# Designing a nanobody against a DUF3107 protein

The target is a DUF3107 domain-containing protein from an Acidimicrobiia bacterium.

Target sequence: MHVRIGVVQSQKEIEVELDPNSSVKSVKRSISSDLSSGKVLWLTDSKGREVGVLASSVAYVELDPSASGRSIGFGG

Starting nanobody, numbered sequentially along the chain: QVQLVESGGGLVQAGGSLRLSCAASGFTSDNYSIHWYRQAPGKEREWVAAILVFFDFTHYADSVKGRFTISRDNAKNTVYLQMNSLKPEDTAVYYCNVYGKAEGEPAQFYWGQGTQVTVSS

Here is the predicted structure of the unmutated complex.
Amino acid sequence: MHVRIGVVQSQKEIEVELDPNSSVKSVKRSISSDLSSGKVLWLTDSKGREVGVLASSVAYVELDPSASGRSIGFGG
Amino acid sequence: QVQLVESGGGLVQAGGSLRLSCAASGFTSDNYSIHWYRQAPGKEREWVAAILVFFDFTHYADSVKGRFTISRDNAKNTVYLQMNSLKPEDTAVYYCNVYGKAEGEPAQFYWGQGTQVTVSS
């Protein structure tokens, strides 16, 4: 699953490839929890690297589940 | 077909209130975000507030925190910007901006036409 995060203070887009076993429901719940805390949105990529984004900076979060699942050798 | 219709702009005295509306339709998912931007004459467009609908999360630029409130009417696909304690420096064209996915298209930004807000001293 790919997650794309837009930032209000920048034209940057942060793209994170999550573990292939990630579900939209579980990812939504985790992101919602982090955003509501008002602190940092934390994502862990498919290689175990953590990506943090200030909740106050987030413009959008797009979840793309079509990239999740069965593929082998995604690089990650 | 995406449609964004803004309303609620006008002239108001400093310290007054206005409520802007943005009616949004044509999106295929509740995974979208709705923003208000504003642009004063001779200035760059600046971000004001956002609601990330899928995550039920709102946040604001520092310049409007505590004065402006963004909200959504789930039944009407309408987002509001309640603007209280208005100041002359809030004078600008206010734009509704949506990041979302319409049928047959990738997620992208859509802009409204803008509504003028003028705050007199």
């Amino acid at each position: 699953m790919h997650v794309r995060i837009g930032v209000v203070q920048s034209q940057k887009e942060i793209e994170v490839e999550l573990d292939p076993n990630s579900s939209v429901k579980s990812v939504k719940r985790s992101i919602s929890s982090d955003l509501s805390s008002g602190k940092v949105l934390w994502l862990t990529d498919s290689k175990g690297r953590e990506v943090g984004v200030l909740a106050s900076s987030v413009a959008y979060v797009e979840l793309d589940p079509s990239a999740s699942g069965r593929s082998i050798g995604f690089g990650g | 077909q995406v449609q964004l219709v803004e309303s609620g702009g006008g002239l108001v005295q400093a310290g007054g209130s206005l409520r802007l509306s943005c009616a949004a339709s044509g999106f295929t998912s509740d995974n979208y975000s709705i923003h208000w931007y504003r642009q004063a004459p001779g200035k760059e467009r600046e971000w004001v507030a956002a609601i990330l609908v899928f995550f039920d999360f709102t946040h604001y630029a520092d310049s409007v925190k505590g004065r402006f409130t963004i909200s959504r009417d789930n039944a009407k696909n309408t987002v509001y910007l309640q603007m209280n304690s208005l100041k002359p420096e809030d004078t600008a064209v206010y734009y509704c901006n949506v990041y979302g996915k319409a049928e047959g298209e990738p997620a992208q930004f859509y802009w409204g036409q803008g509504t003028q807000v003028t705050v007199s001293s």

Every structure and every shift in binding described here comes from prediction, not measurement.

## The target's strand and helices

The nanobody's His35, in CDR1, rests against target Ala59 and hydrogen-bonds to its backbone. Is His35→Tyr an upgrade? No, it is predicted to be a large downgrade, and the starting design remains the baseline. The variant has no reliable modelled position on the target. Tyrosine is longer than histidine and probably cannot make the same bond without crowding the strand.

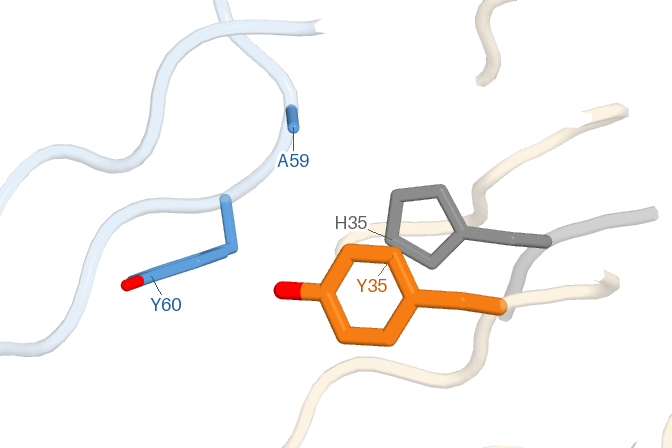
His35→Tyr beside target Ala59 and Tyr60, with the old side chain gray, the new one orange and target residues blue. These views use one predicted model apiece and draw its polar contacts as dashes; the discussion ignores those that don't recur across predictions.

In CDR2, the nanobody's Phe54 touches target Val24, Lys28 and Leu63, and its backbone hydrogen-bonds to Lys28. Is Phe54→Tyr tolerated without loss of affinity? Yes, predicted affinity even improves greatly, and this becomes the baseline. Tyr54 lies against Lys28 alone, while nanobody Asn31 gains a hydrogen bond to the backbone of target Val61. The benefit may come from how the loops settle, since the ring's own contacts do not explain it.

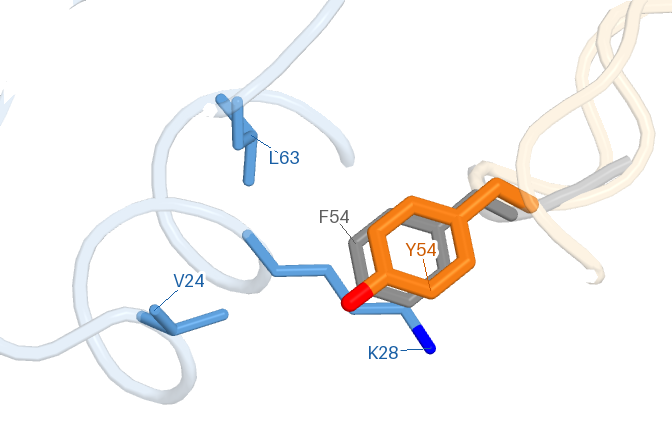
Phe54→Tyr with target Val24, Lys28 and Leu63.

Further along CDR2, Phe57 sits against target Leu35 and Ala55. Is binding preserved in the Phe57→Tyr variant? No, predicted binding is reduced, so phenylalanine stays. Tyrosine keeps both contacts and adds a hydrogen bond to the Ala55 backbone. A hydroxyl must give up water to make such a bond, which may cancel its value, though the contacts show no clear cause for a decline.

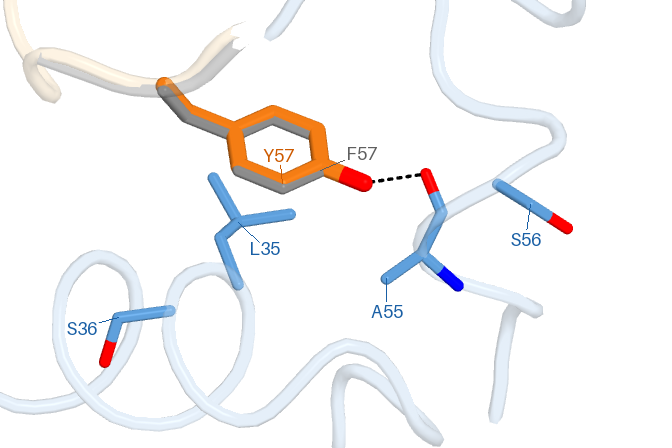
Phe57→Tyr with target Leu35, Ser36, Ala55 and Ser56.

The nanobody's Phe109, in CDR3, leans on target Tyr60. Is binding lost with Phe109→Trp? No, the prediction is a gain, and tryptophan joins the baseline. It reaches Ala59 as well as Tyr60, and nanobody Tyr99 picks up a hydrogen bond to target Arg4. The broader ring probably covers more of the strand's surface.

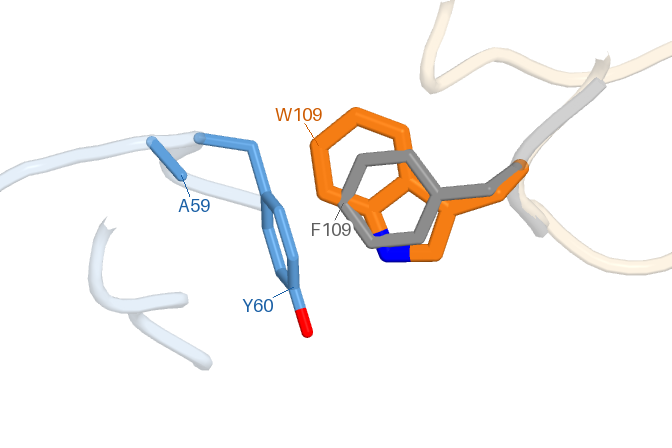
Phe109→Trp with target Ala59 and Tyr60.

## CDR2 and the helical face

With Trp109 in place, the nanobody's Phe57 still meets target Leu35 and Ala55. Is the Phe57→Tyr variant now a tighter or a looser binder than the baseline? Neither: predicted affinity is about the same, and the change is not kept. The hydrogen bond to the Ala55 backbone forms again, apparently with no net benefit.

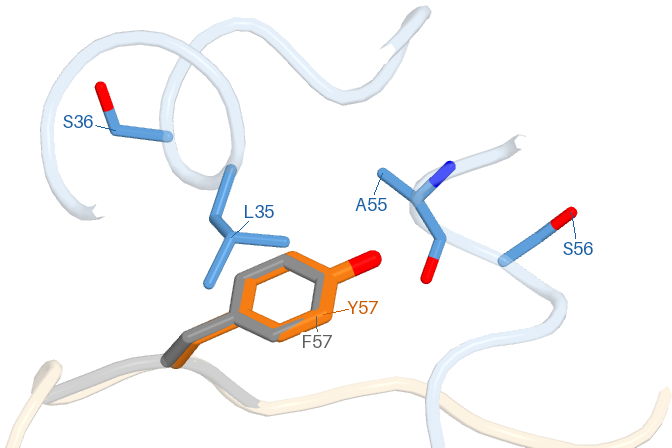
Phe57→Tyr in the Trp109 design, with target Leu35, Ser36, Ala55 and Ser56.

The nanobody's Tyr54 lies against target Lys28. Does binding drop with Tyr54→Ala? Yes, it drops sharply in the prediction, and the baseline stands. Alanine only grazes Lys28, and two hydrogen bonds vanish, from nanobody Asn31 to target Val61 and from nanobody Tyr99 to target Arg4. The ring seems to steady the interface well beyond its own contact.

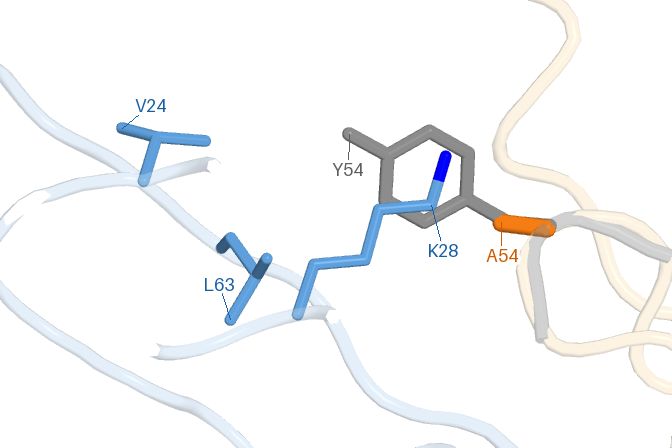
Tyr54→Ala with target Val24, Lys28 and Leu63.

This round puts a polar side chain in place of the same ring beside target Lys28. Is Tyr54→Asn an upgrade? No, it is a large predicted downgrade and is set aside. Asparagine does hydrogen-bond to Lys28, but the same two distant bonds disappear. A lysine has a long hydrocarbon stem beneath its charged tip, and a flat ring may suit that stem better than a small amide does.

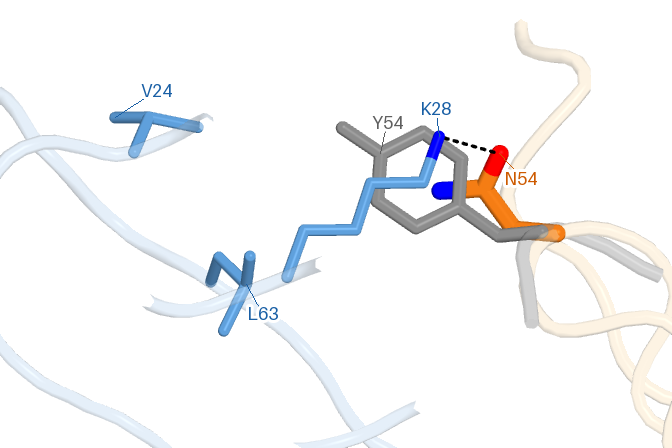
Tyr54→Asn with target Val24, Lys28 and Leu63.

## CDR1, CDR3 and the strand

The nanobody's Ser33, in CDR1, hydrogen-bonds to the backbone of target Ala59 and touches Tyr60. Is Ser33→Val tolerated without loss of affinity? No, much predicted affinity is lost, so serine stays. Valine still touches Tyr60 but has no hydroxyl for the bond. Nanobody Leu52 and Trp109 both lose contact with Ala59, and Tyr99 trades its bond to target Arg4 for one to Glu62. The branched side chain probably nudges the strand away.

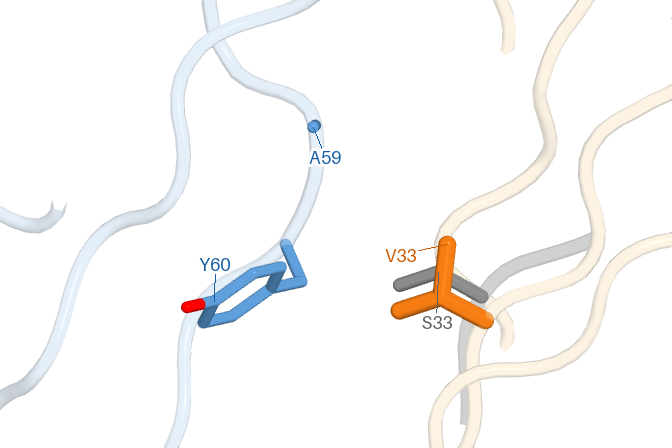
Ser33→Val with target Ala59 and Tyr60.

In CDR3, the nanobody's Tyr99 lies against target Tyr60 and Glu62 and hydrogen-bonds to Arg4. Is binding preserved in the Tyr99→Ala variant? No, it is predicted to be greatly reduced, and the baseline is unchanged. The model finds no convincing arrangement for the complex. Removing both ring and hydroxyl likely takes away a main anchor.

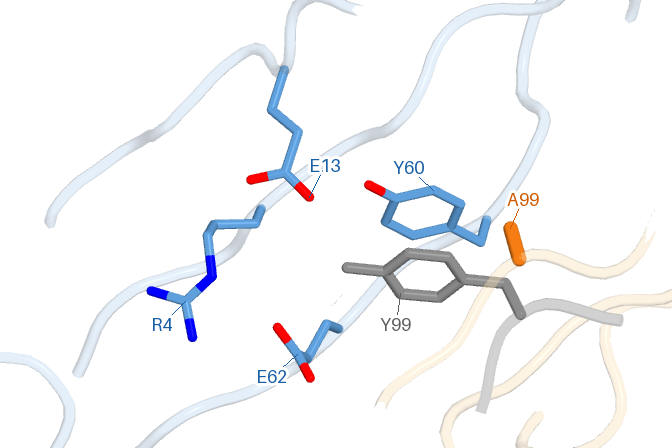
Tyr99→Ala with target Arg4, Glu13, Tyr60 and Glu62.

The nanobody's Tyr32, in CDR1, makes no lasting contact with the target. Is binding lost with Tyr32→Val? No, predicted binding improves, and valine is carried forward. It makes no lasting contact either, and nanobody Leu52 stops touching target Tyr60. The contacts do not account for the gain. One possibility is an effect on the loop that holds Asn31 and Ser33.

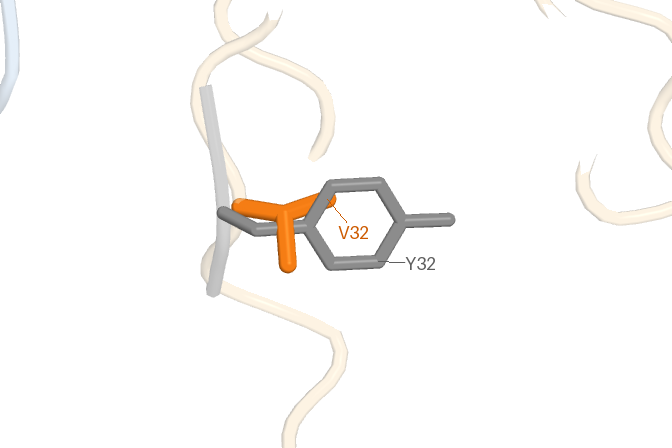
Tyr32→Val, with no target residue near enough to be drawn.

## CDR2 and CDR3 across the interface

The nanobody's Phe55 nestles among target Lys28, Ile31, Ser32 and Leu35 on a helix and Val61 on the strand. Is the Phe55→Leu variant a tighter or a looser binder than the baseline? Looser, by prediction, so it is dropped. Leucine keeps Ile31, Leu35 and Val61 but misses Lys28 and Ser32. Elsewhere, nanobody Leu52 regains target Tyr60, while Ala107 loses a contact with target Glu62. Leucine seems to have the chemistry for this greasy pocket without the size to fill it.

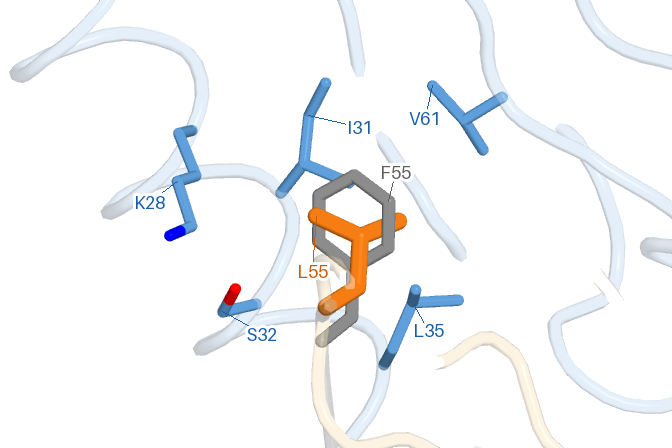
Phe55→Leu with target Lys28, Ile31, Ser32, Leu35 and Val61.

In the baseline that now carries Val32, the nanobody's Phe57 again rests on target Leu35 and Ala55. Does binding drop with Phe57→Tyr here? No, predicted binding holds steady, and phenylalanine is retained. The same contacts and the same extra bond to Ala55 appear. In three backgrounds, then, a plausible-looking hydrogen bond brings no predicted gain.

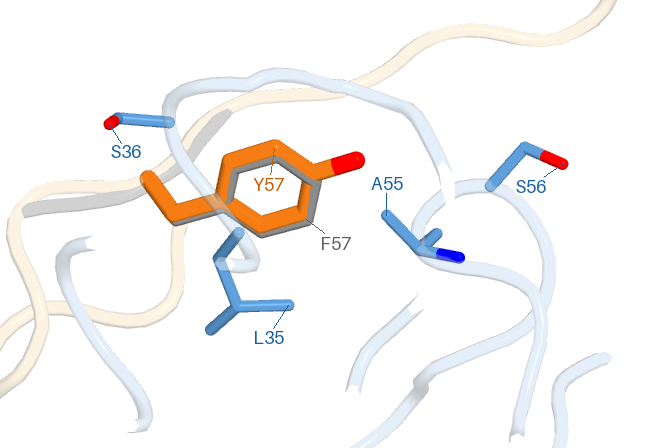
Phe57→Tyr in the Val32 design, with target Leu35, Ser36, Ala55 and Ser56.

The nanobody's Tyr54, still against target Lys28, returns to its original identity in this round. Is Tyr54→Phe an upgrade? No, the prediction makes it more of a sidegrade, and tyrosine stays. Phenylalanine keeps the Lys28 contact, Asn31 keeps its bond, and nanobody Leu52 touches target Tyr60 again. The ring appears to be what matters here, and the earlier gain from tyrosine may depend on the rest of the design.

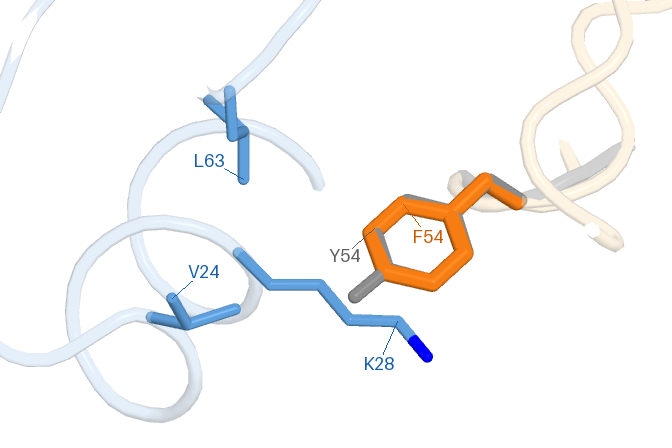
Tyr54→Phe with target Val24, Lys28 and Leu63.

The nanobody's Tyr99 continues to span target Arg4, Tyr60 and Glu62. Is Tyr99→Leu tolerated without loss of affinity? No, predicted affinity falls steeply, and the change is discarded. Leucine touches only Tyr60. Nanobody Ala107 loses target Glu62 and Trp109 loses Ala59, although Leu52 regains Tyr60. Hydrophobic bulk alone seems insufficient at a site bordered by charges, where tyrosine offers both a flat face and a polar tip.

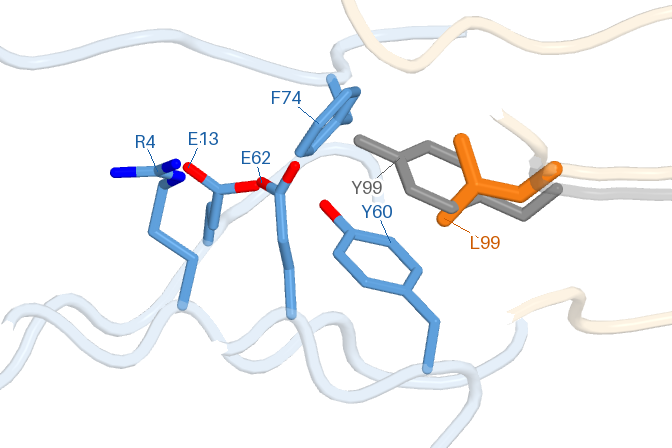
Tyr99→Leu with target Arg4, Glu13, Tyr60, Glu62 and Phe74.

Back in CDR2, Phe57 covers target Leu35 and Ala55. Is binding preserved in the Phe57→Pro variant? No, the predicted reduction is large, so the baseline holds. No dependable bound structure emerges. Proline removes the aromatic ring and constrains the backbone, and either effect could be responsible.

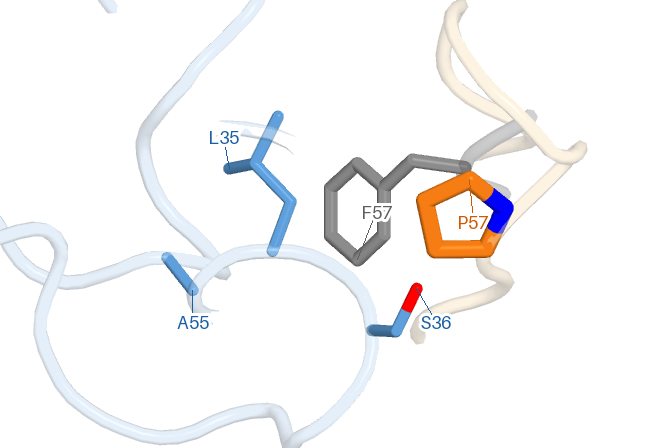
Phe57→Pro with target Leu35, Ser36 and Ala55.

The nanobody's Ala107, in CDR3, touches target Glu62. Is binding lost with Ala107→Pro? No, predicted binding is preserved, but without a gain the change is not adopted. Proline keeps the Glu62 contact, and nanobody Leu52 meets target Tyr60 once more. This part of the loop apparently accepts either compact side chain.

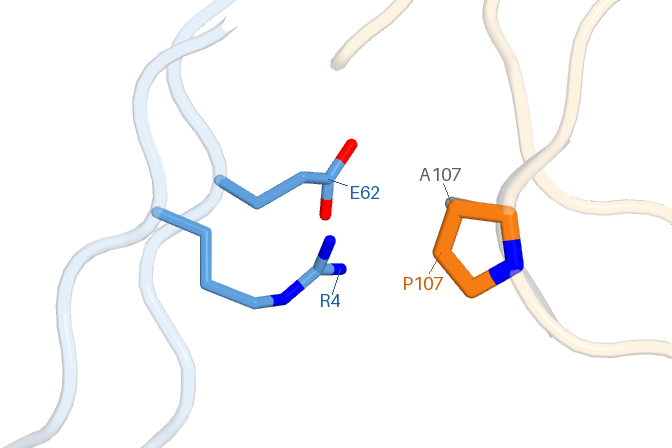
Ala107→Pro with target Arg4 and Glu62.

## The whole interface

The best design carries Tyr32→Val, Phe54→Tyr and Phe109→Trp. It is predicted to bind far better than the starting nanobody, with a confidently modelled interface.

Final sequence: QVQLVESGGGLVQAGGSLRLSCAASGFTSDNVSIHWYRQAPGKEREWVAAILVYFDFTHYADSVKGRFTISRDNAKNTVYLQMNSLKPEDTAVYYCNVYGKAEGEPAQWYWGQGTQVTVSS

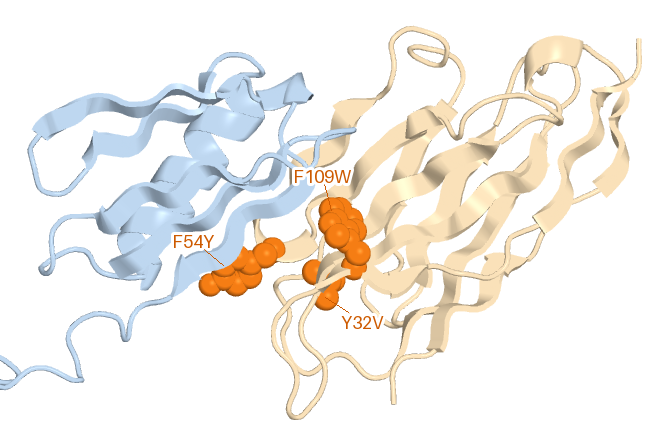
The final complex, with the target pale blue, the nanobody pale orange and the side chains that differ from the start as orange spheres.

Along the target's strand, the predictions favor compact polar side chains that bond to the backbone: nanobody Ser33 and His35 at target Ala59. Asn31 and His59 also bond to the target's backbone, though neither is varied. Beside them, the predictions favor tryptophan at nanobody position 109, over target Ala59 and Tyr60, and tyrosine at 99, reaching Arg4, Tyr60 and Glu62.

On the helical face, they favor three aromatic rings from CDR2: tyrosine or phenylalanine at 54 against target Lys28, phenylalanine at 55 in the pocket around Ile31, Leu35 and Val61, and phenylalanine at 57, where tyrosine is at best its equal. Away from direct contact, they prefer valine to tyrosine at nanobody position 32.

They argue against valine at 33, tyrosine at 35, proline at 57, and smaller, nonaromatic side chains at 54, 55 or 99, even when the replacement offers a new hydrogen bond.